User: A tyrosine sits on one of the target's helices, beside a run of nonpolar side chains. How should a minibinder fit this site? The target is a beta-lactamase-related domain-containing protein from Strongyloidea, possibly just one domain of it.

Target sequence: MQSLAAICVAMKVYRGECSYSDKVTRFWPEFGKNGKEEITIDMILTHQAGLPYFDEDITLDDAKDKAKISKIIEEESPKHPPGSQIAYHPITFGWLIDQVFCRIDAKHRSVGEFFREEIRDKLGTNCYQKTLILKQLCLPI

Starting binder, 64 residues: QSSEEERKEEIEEIKEMIEILEELRKELEEPQEKDPNKALAELIKVLSQMIKNLKKELRRLESQ

Modelled complex:
């Protein structure tokens, strides 16, 4: 369910805070090392970043450490040239987009935090929908 | 038993997500009518496609 990340990015594009064609390095310079300097936001959203898995396993303790997750992603090398093919990112997508999104957001919010504050709270959405969003994004609760 | 429980939970989660997204799209329609905006039209388009896909998945799960 990558749909919420796509909505939140589309809202950022609507607000003029980014473009789909922006390189991730515009917001996260350290991301570009190891051959990632040409990866764009739309490549992540469409599973073309070449990052279908990380060489390093992410533990439950790692999941609580945003800086550790950032380092894992920064040190990762693409498994294929970015943009050259679609290779589905079922494990990595949530980690990738959340790290990118918090750097786009002026308040440094995760996708889930942004959705809660900008959509759910404004619509009066109940706690069940909040729980679904957090599960889909693998965010700390 | 746990597989059926997981399927029922997924169905409810999809229904709730459809409701959120439909409400958001509804809130964006008036601003788009008053002051058409290309990026807002794209956001509405993304919302509509996701709602369509979620409804398709919902029908698939409910037919199992």
């Amino acid at each position: 369910m990558q749909s919420l990340a796509a909505i939140c990015v589309a809202m950022k594009v609507y607000r003029g805070e980014c473009s789909y064609s922006d390189k991730v390095t515009r917001f996260w310079p350290e991301f570009g090392k190891n051959g990632k300097e040409e990866i764009t936001i739309d490549m992540i959203l469409t599973h073309q970043a070449g990052l279908p898995y990380f060489d390093e396993d992410i533990t439950l303790d790692d999941a609580k450490d945003k800086a550790k997750i950032s380092k894992i992603i920064e040190e990762e090398s693409p498994k294929h040239p970015p943009g050259s093919q679609i290779a589905y990112h079922p494990i990595t997508f949530g980690w990738l987009i959340d790290q990118v999104f918090c750097r786009i957001d002026a308040k440094h919010r995760s996708v889930g935090e942004f959705f809660r504050e900008e959509i759910r709270d404004k619509l009066g959405t109940n706690c069940y929908q909040k729980t679904l969003i957090l599960k889909q994004l693998c965010l700390p609760i | 038993q746990s597989s059926e429980e997981e399927r029922k939970e997924e169905i409810e989660e999809i229904k709730e997500m459809i409701e959120i997204l439909e409400e958001l799209r509804k809130e964006l329609e008036e601003p788009q009518e008053k002051d058409p905006n290309k990026a807002l039209a794209e956001l509405i388009k993304v919302l509509s496609q996701m709602i369509k896909n979620l409804k398709k998945e919902l029908r698939r799960l409910e037919s199992q």

Expert: That tyrosine is the target's Y14. Each round mutates the working design, meaning the best binder so far, and is judged against it. All structures and binding outcomes here are computed, and none is measured.

User: What do N37D and L40F do to the starting binder?

Expert: Binder N37, in a loop, and L40, on helix 2, both rest against target Y14. The pair is predicted to be damaging and is dropped. No reliable pose emerges, and the blame cannot be divided between the added charge and the added ring.

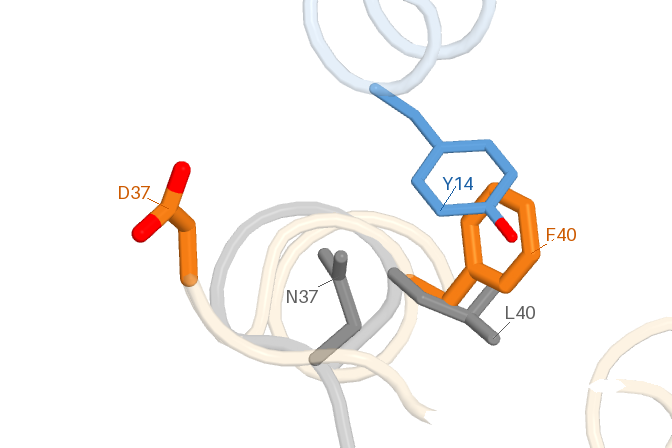
Binder mutations L40F and N37D beside target Y14, with old side chains gray, new ones orange and target residues blue. Here and below, any dashes link polar atoms that lie close in one sampled model; the text follows the consensus of the predictions, so the two can differ.

User: And N37D alone?

Expert: This turns the neutral amide against target Y14 into a similarly sized acid. Predicted affinity is lower, so N37 stays. The binder's placement is uncertain, but partly shielding a charge from water could be costly in this setting.

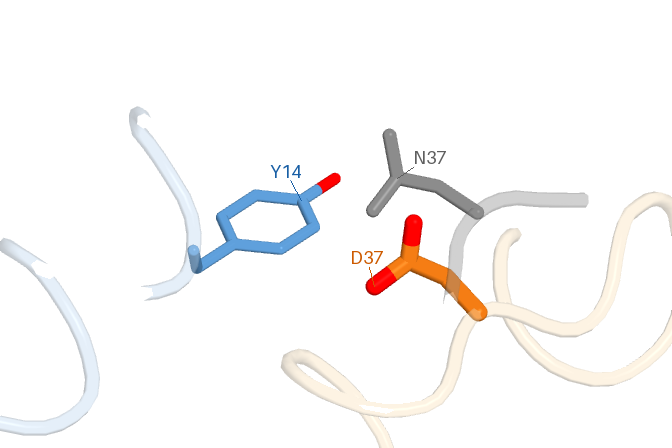
Binder mutation N37D beside target Y14.

User: What about L40W?

Expert: The binder leucine touching target Y14 becomes the largest aromatic residue, a change predicted to be damaging. There is no dependable structure to inspect, though tryptophan may simply need more room than leucine leaves.

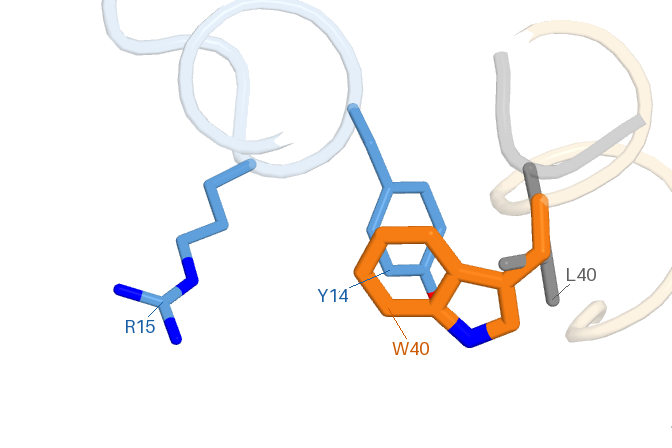
Binder mutation L40W with target Y14 and R15.

User: How do M17I and L43F fare?

Expert: Binder M17, on helix 1, touches target I133, while L43, on helix 2, nestles among target I7, A10 and M11. The variant has lower predicted affinity and no settled pose. Either isoleucine's branching near the backbone or phenylalanine's bulk might upset the fit.

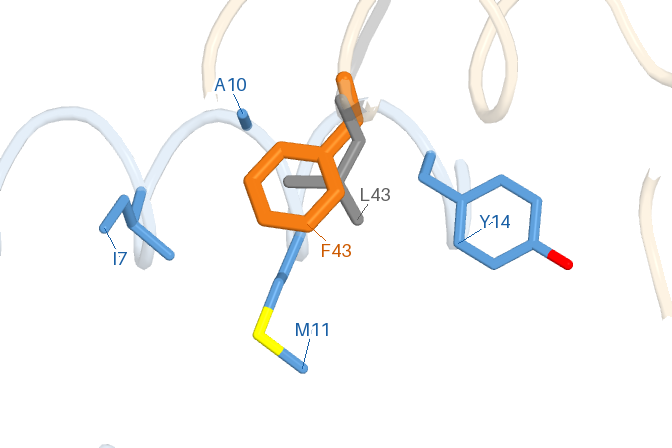
Binder mutation L43F with target I7, A10, M11 and Y14.

User: Suppose helix 2 takes A39D and L47F.

Expert: Binder A39 lies against target V13 and Y14, and binder L47 against target I7. Together the mutations are predicted to be damaging. The new contacts are unclear, but an acid would plausibly suit that nonpolar spot less than a methyl group does, and the ring might crowd I7.

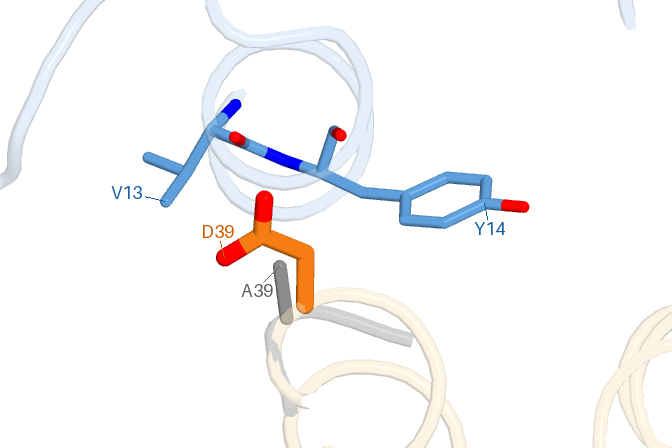
Binder mutation A39D with target V13 and Y14.

User: What happens with E12Q and E27D?

Expert: Both are on binder helix 1, where E12 has no lasting target contact and E27 only grazes target L123. Predicted affinity is lower, with no trustworthy pose. Such sparse contacts do not explain the loss, although aspartate generally favors helices less than glutamate does.

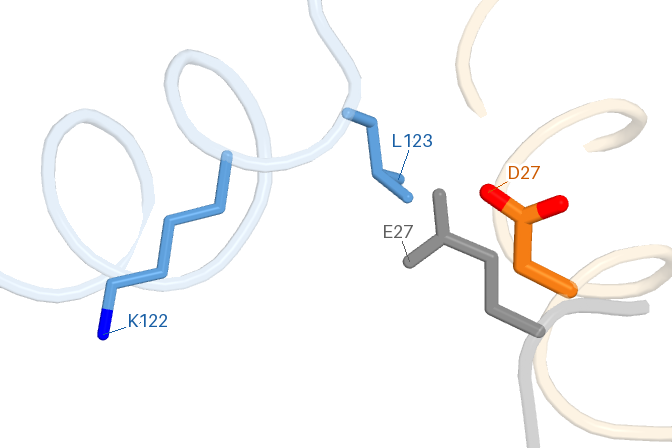
Binder mutation E27D with target K122 and L123.

User: And N37V with V46L?

Expert: Binder N37 touches target Y14, and V46, on helix 2, just brushes target A6. This pair is predicted to be damaging, and its placement is unresolved. Adding nonpolar surface apparently isn't enough, perhaps because the shapes do not match.

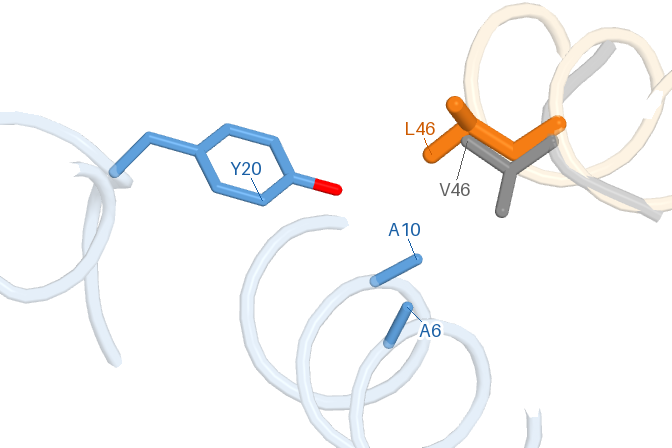
Binder mutation V46L with target A6, A10 and Y20.

User: What does L43F do by itself?

Expert: It replaces the binder leucine lying among target I7, A10 and M11. Predicted affinity is lower, leaving the starting sequence as the working design. No firm pose is available, but the ring alone is enough to cause a loss, which suggests a snug site better shaped for leucine.

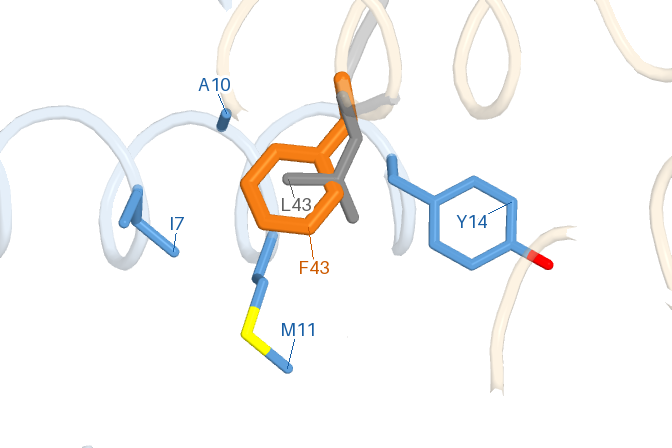
Binder mutation L43F amid target I7, A10, M11 and Y14.

User: How about E12R, N37D and M50Y together?

Expert: Binder E12 has no regular partner, N37 touches target Y14, and M50, on helix 2, meets target S3 and I7. Predicted affinity is much higher, and all three mutations enter the working design.

Binder Y50 keeps target S3 and I7 and adds L4, while binder D37 still meets Y14 and R12 finds no steady partner. The pose also shifts: binder I20 gains target R120, and binder E13 loses target L132. Tyrosine's broad ring covering more of the target helix is a likely explanation, especially as N37D alone was unfavorable, but no variant isolates M50Y.

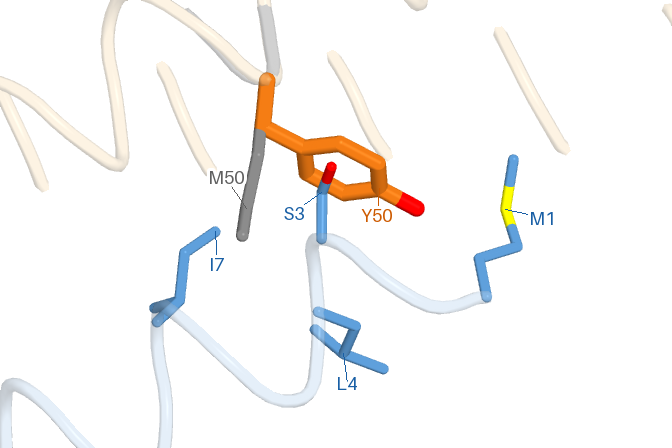
Binder mutation M50Y with target M1, S3, L4 and I7.

User: From there, what do I20V, D37V and Y50L do?

Expert: Binder I20, on helix 1, contacts target F115 and R120. Binder D37 meets target Y14, and Y50 covers target S3, L4 and I7. The set is predicted to be severely damaging and is discarded. Smaller side chains at 20 and 50 could leave gaps on both helices, though no reliable pose confirms this.

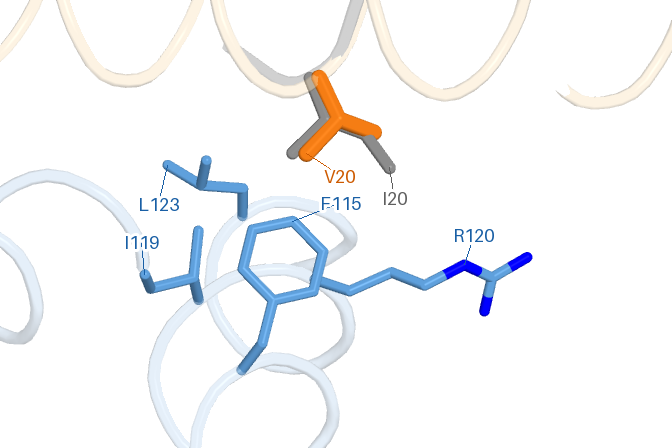
Binder mutation I20V with target F115, I119, R120 and L123.

User: What about E16D, E23D and L24I on helix 1?

Expert: Binder E16 skims target R120, E23 touches target L123 and forms a salt bridge with target K130, and L24 leans on target I119 and L123. Predicted affinity is far lower, and the arrangement becomes uncertain. A shorter acid might miss K130, and all three replacements could weaken the helix.

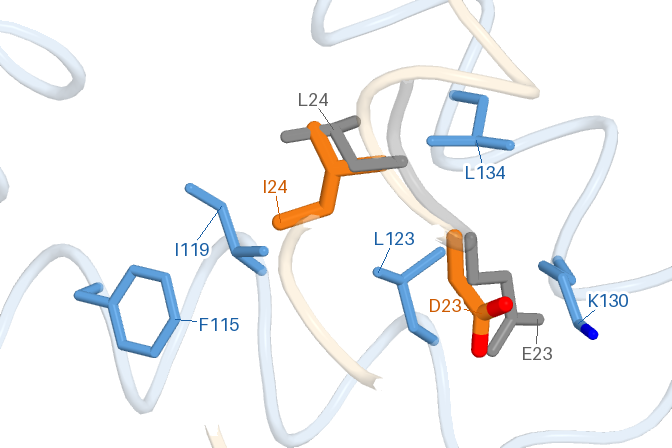
Binder mutations L24I and E23D with target F115, I119, L123, K130 and L134.

User: And a round with I20F, L24Q and N53A?

Expert: Binder I20 sits against target F115 and R120, and L24 against target I119 and L123, while N53, on helix 2, has no consistent contact. These mutations are predicted to be strongly damaging. Without a clear pose, possible causes are crowding by the ring and a polar amide facing nonpolar side chains.

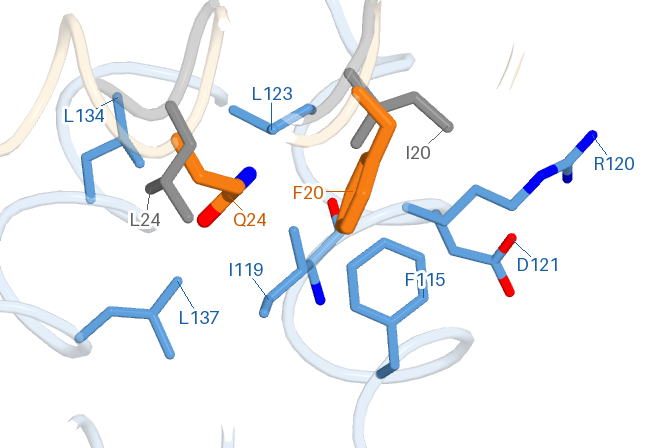
Binder mutations I20F and L24Q with target residues including F115, I119, R120 and L123.

User: What comes of L24F with K45R?

Expert: Binder L24 contacts target I119 and L123, whereas K45, on helix 2, has no stable target partner. The pair is predicted to be advantageous, and both mutations are carried forward. Binder F24 touches target I119 and now reaches M11, while R45 makes no lasting contact. The ring may help by bridging two nonpolar stretches of the target, although a contribution from K45R cannot be excluded.

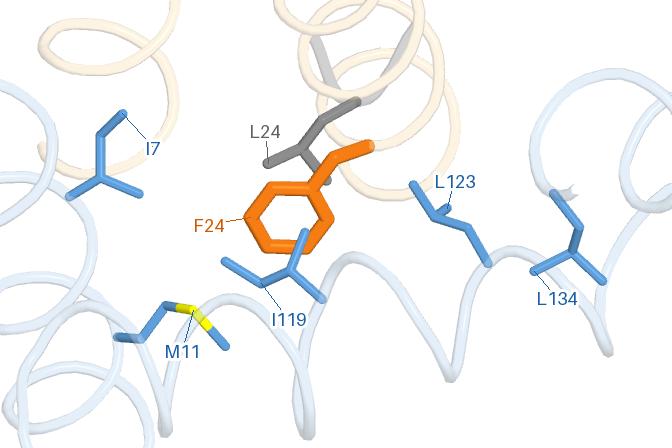
Binder mutation L24F with target I7, M11, I119, L123 and L134.

User: How does L47V fare?

Expert: The helix 2 leucine against target I7 becomes one carbon smaller. Predicted affinity is higher, so V47 joins the working design. It still touches I7, so the contacts alone do not explain the gain. A compact side chain may let its neighbors settle more comfortably, which would fit the earlier loss with L47F, though that came paired with A39D.

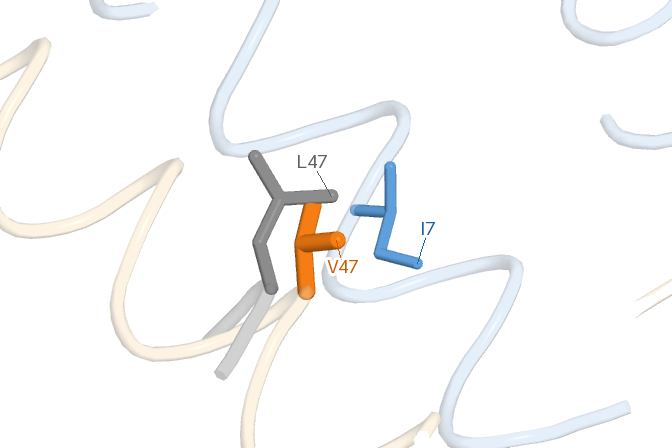
Binder mutation L47V beside target I7.

User: What about K8Q, E30A and E42H?

Expert: Binder K8 and E30, on helix 1, make no persistent target contact, and E42, on helix 2, rests on Y20 in a target loop. The trio is predicted to be tolerated, with about the same affinity, and is not adopted. Binder H42 keeps the Y20 contact and adds a hydrogen bond to it, and binder L21 gains target I7. However, binder D37, A39 and L43 lose target Y14, V13 and I7 respectively, so gains and losses may cancel.

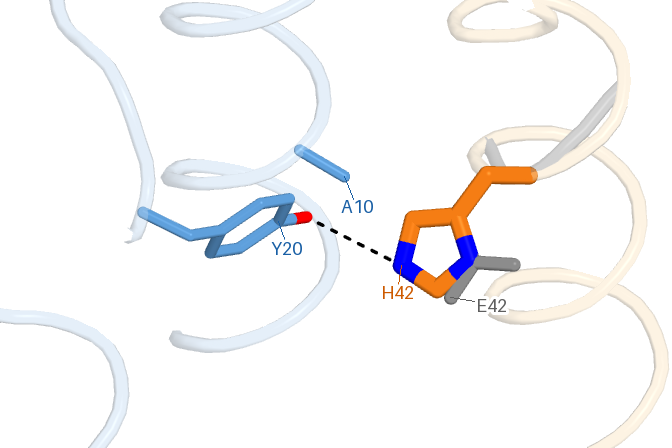
Binder mutation E42H with target A10 and Y20.

User: And E42H on its own?

Expert: Only the glutamate against target Y20 changes. Predicted affinity is essentially unchanged, and E42 stays. The histidine again touches and hydrogen-bonds to Y20. Binder L21, L43 and Q49 gain target I7, Y14 and Q2 respectively, while binder F24, D37 and A39 lose target L123, Y14 and V13. The mutation seems to redistribute contacts without improving the overall fit.

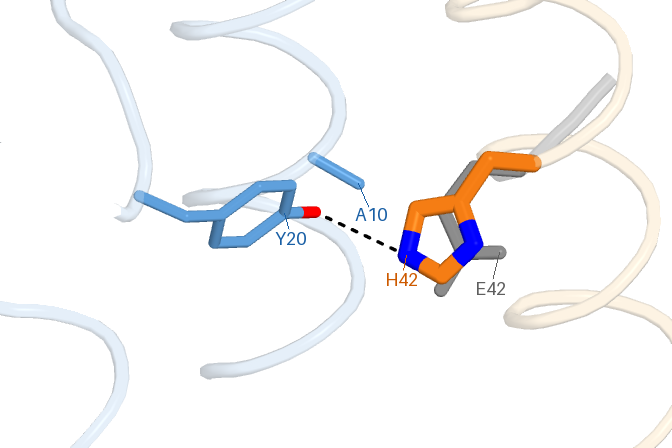
Binder mutation E42H near target A10 and Y20.

User: Which design comes out best overall?

Expert: The one carrying E12R, L24F, N37D, K45R, L47V and M50Y. Its predicted affinity is much higher than the starting binder's, and its interface is modelled with confidence.

Final sequence: QSSEEERKEEIREIKEMIEILEEFRKELEEPQEKDPDKALAELIRVVSQYIKNLKKELRRLESQ

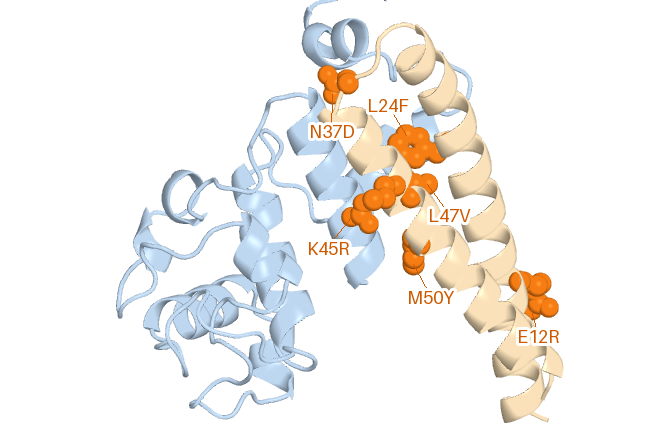
The whole final complex, with the target pale blue, the binder pale orange and side chains that differ from the start as orange spheres.

User: So what does this target want from a binder?

Expert: The predictions favor a largely nonpolar face across two helices, with side-chain size matched to each position. On binder helix 2, that means tyrosine at 50 over target S3, L4 and I7, compact valines at 46 and 47 by target I7, and leucine at 43 among target I7, A10 and M11. Binder A39, L40 and the loop's D37 surround target Y14, although that aspartate is favored only as part of a combination. Binder position 42 accepts glutamate or histidine against target Y20.

On helix 1, the favored design has phenylalanine at 24 spanning target M11, I119 and L123. Nonpolar binder M17, I20 and L21 gather on target F115, and the long glutamates at 23 and 27 reach target L123.

The predictions argue most directly against tryptophan at binder position 40 and phenylalanine at 43, each tried alone in the starting design. Less certainly, because the mutations came in groups, they disfavor polar replacements at 24 and 39, smaller side chains at 20 and 50, rings at 20 and 47, and shortening the helix 1 glutamates to aspartate.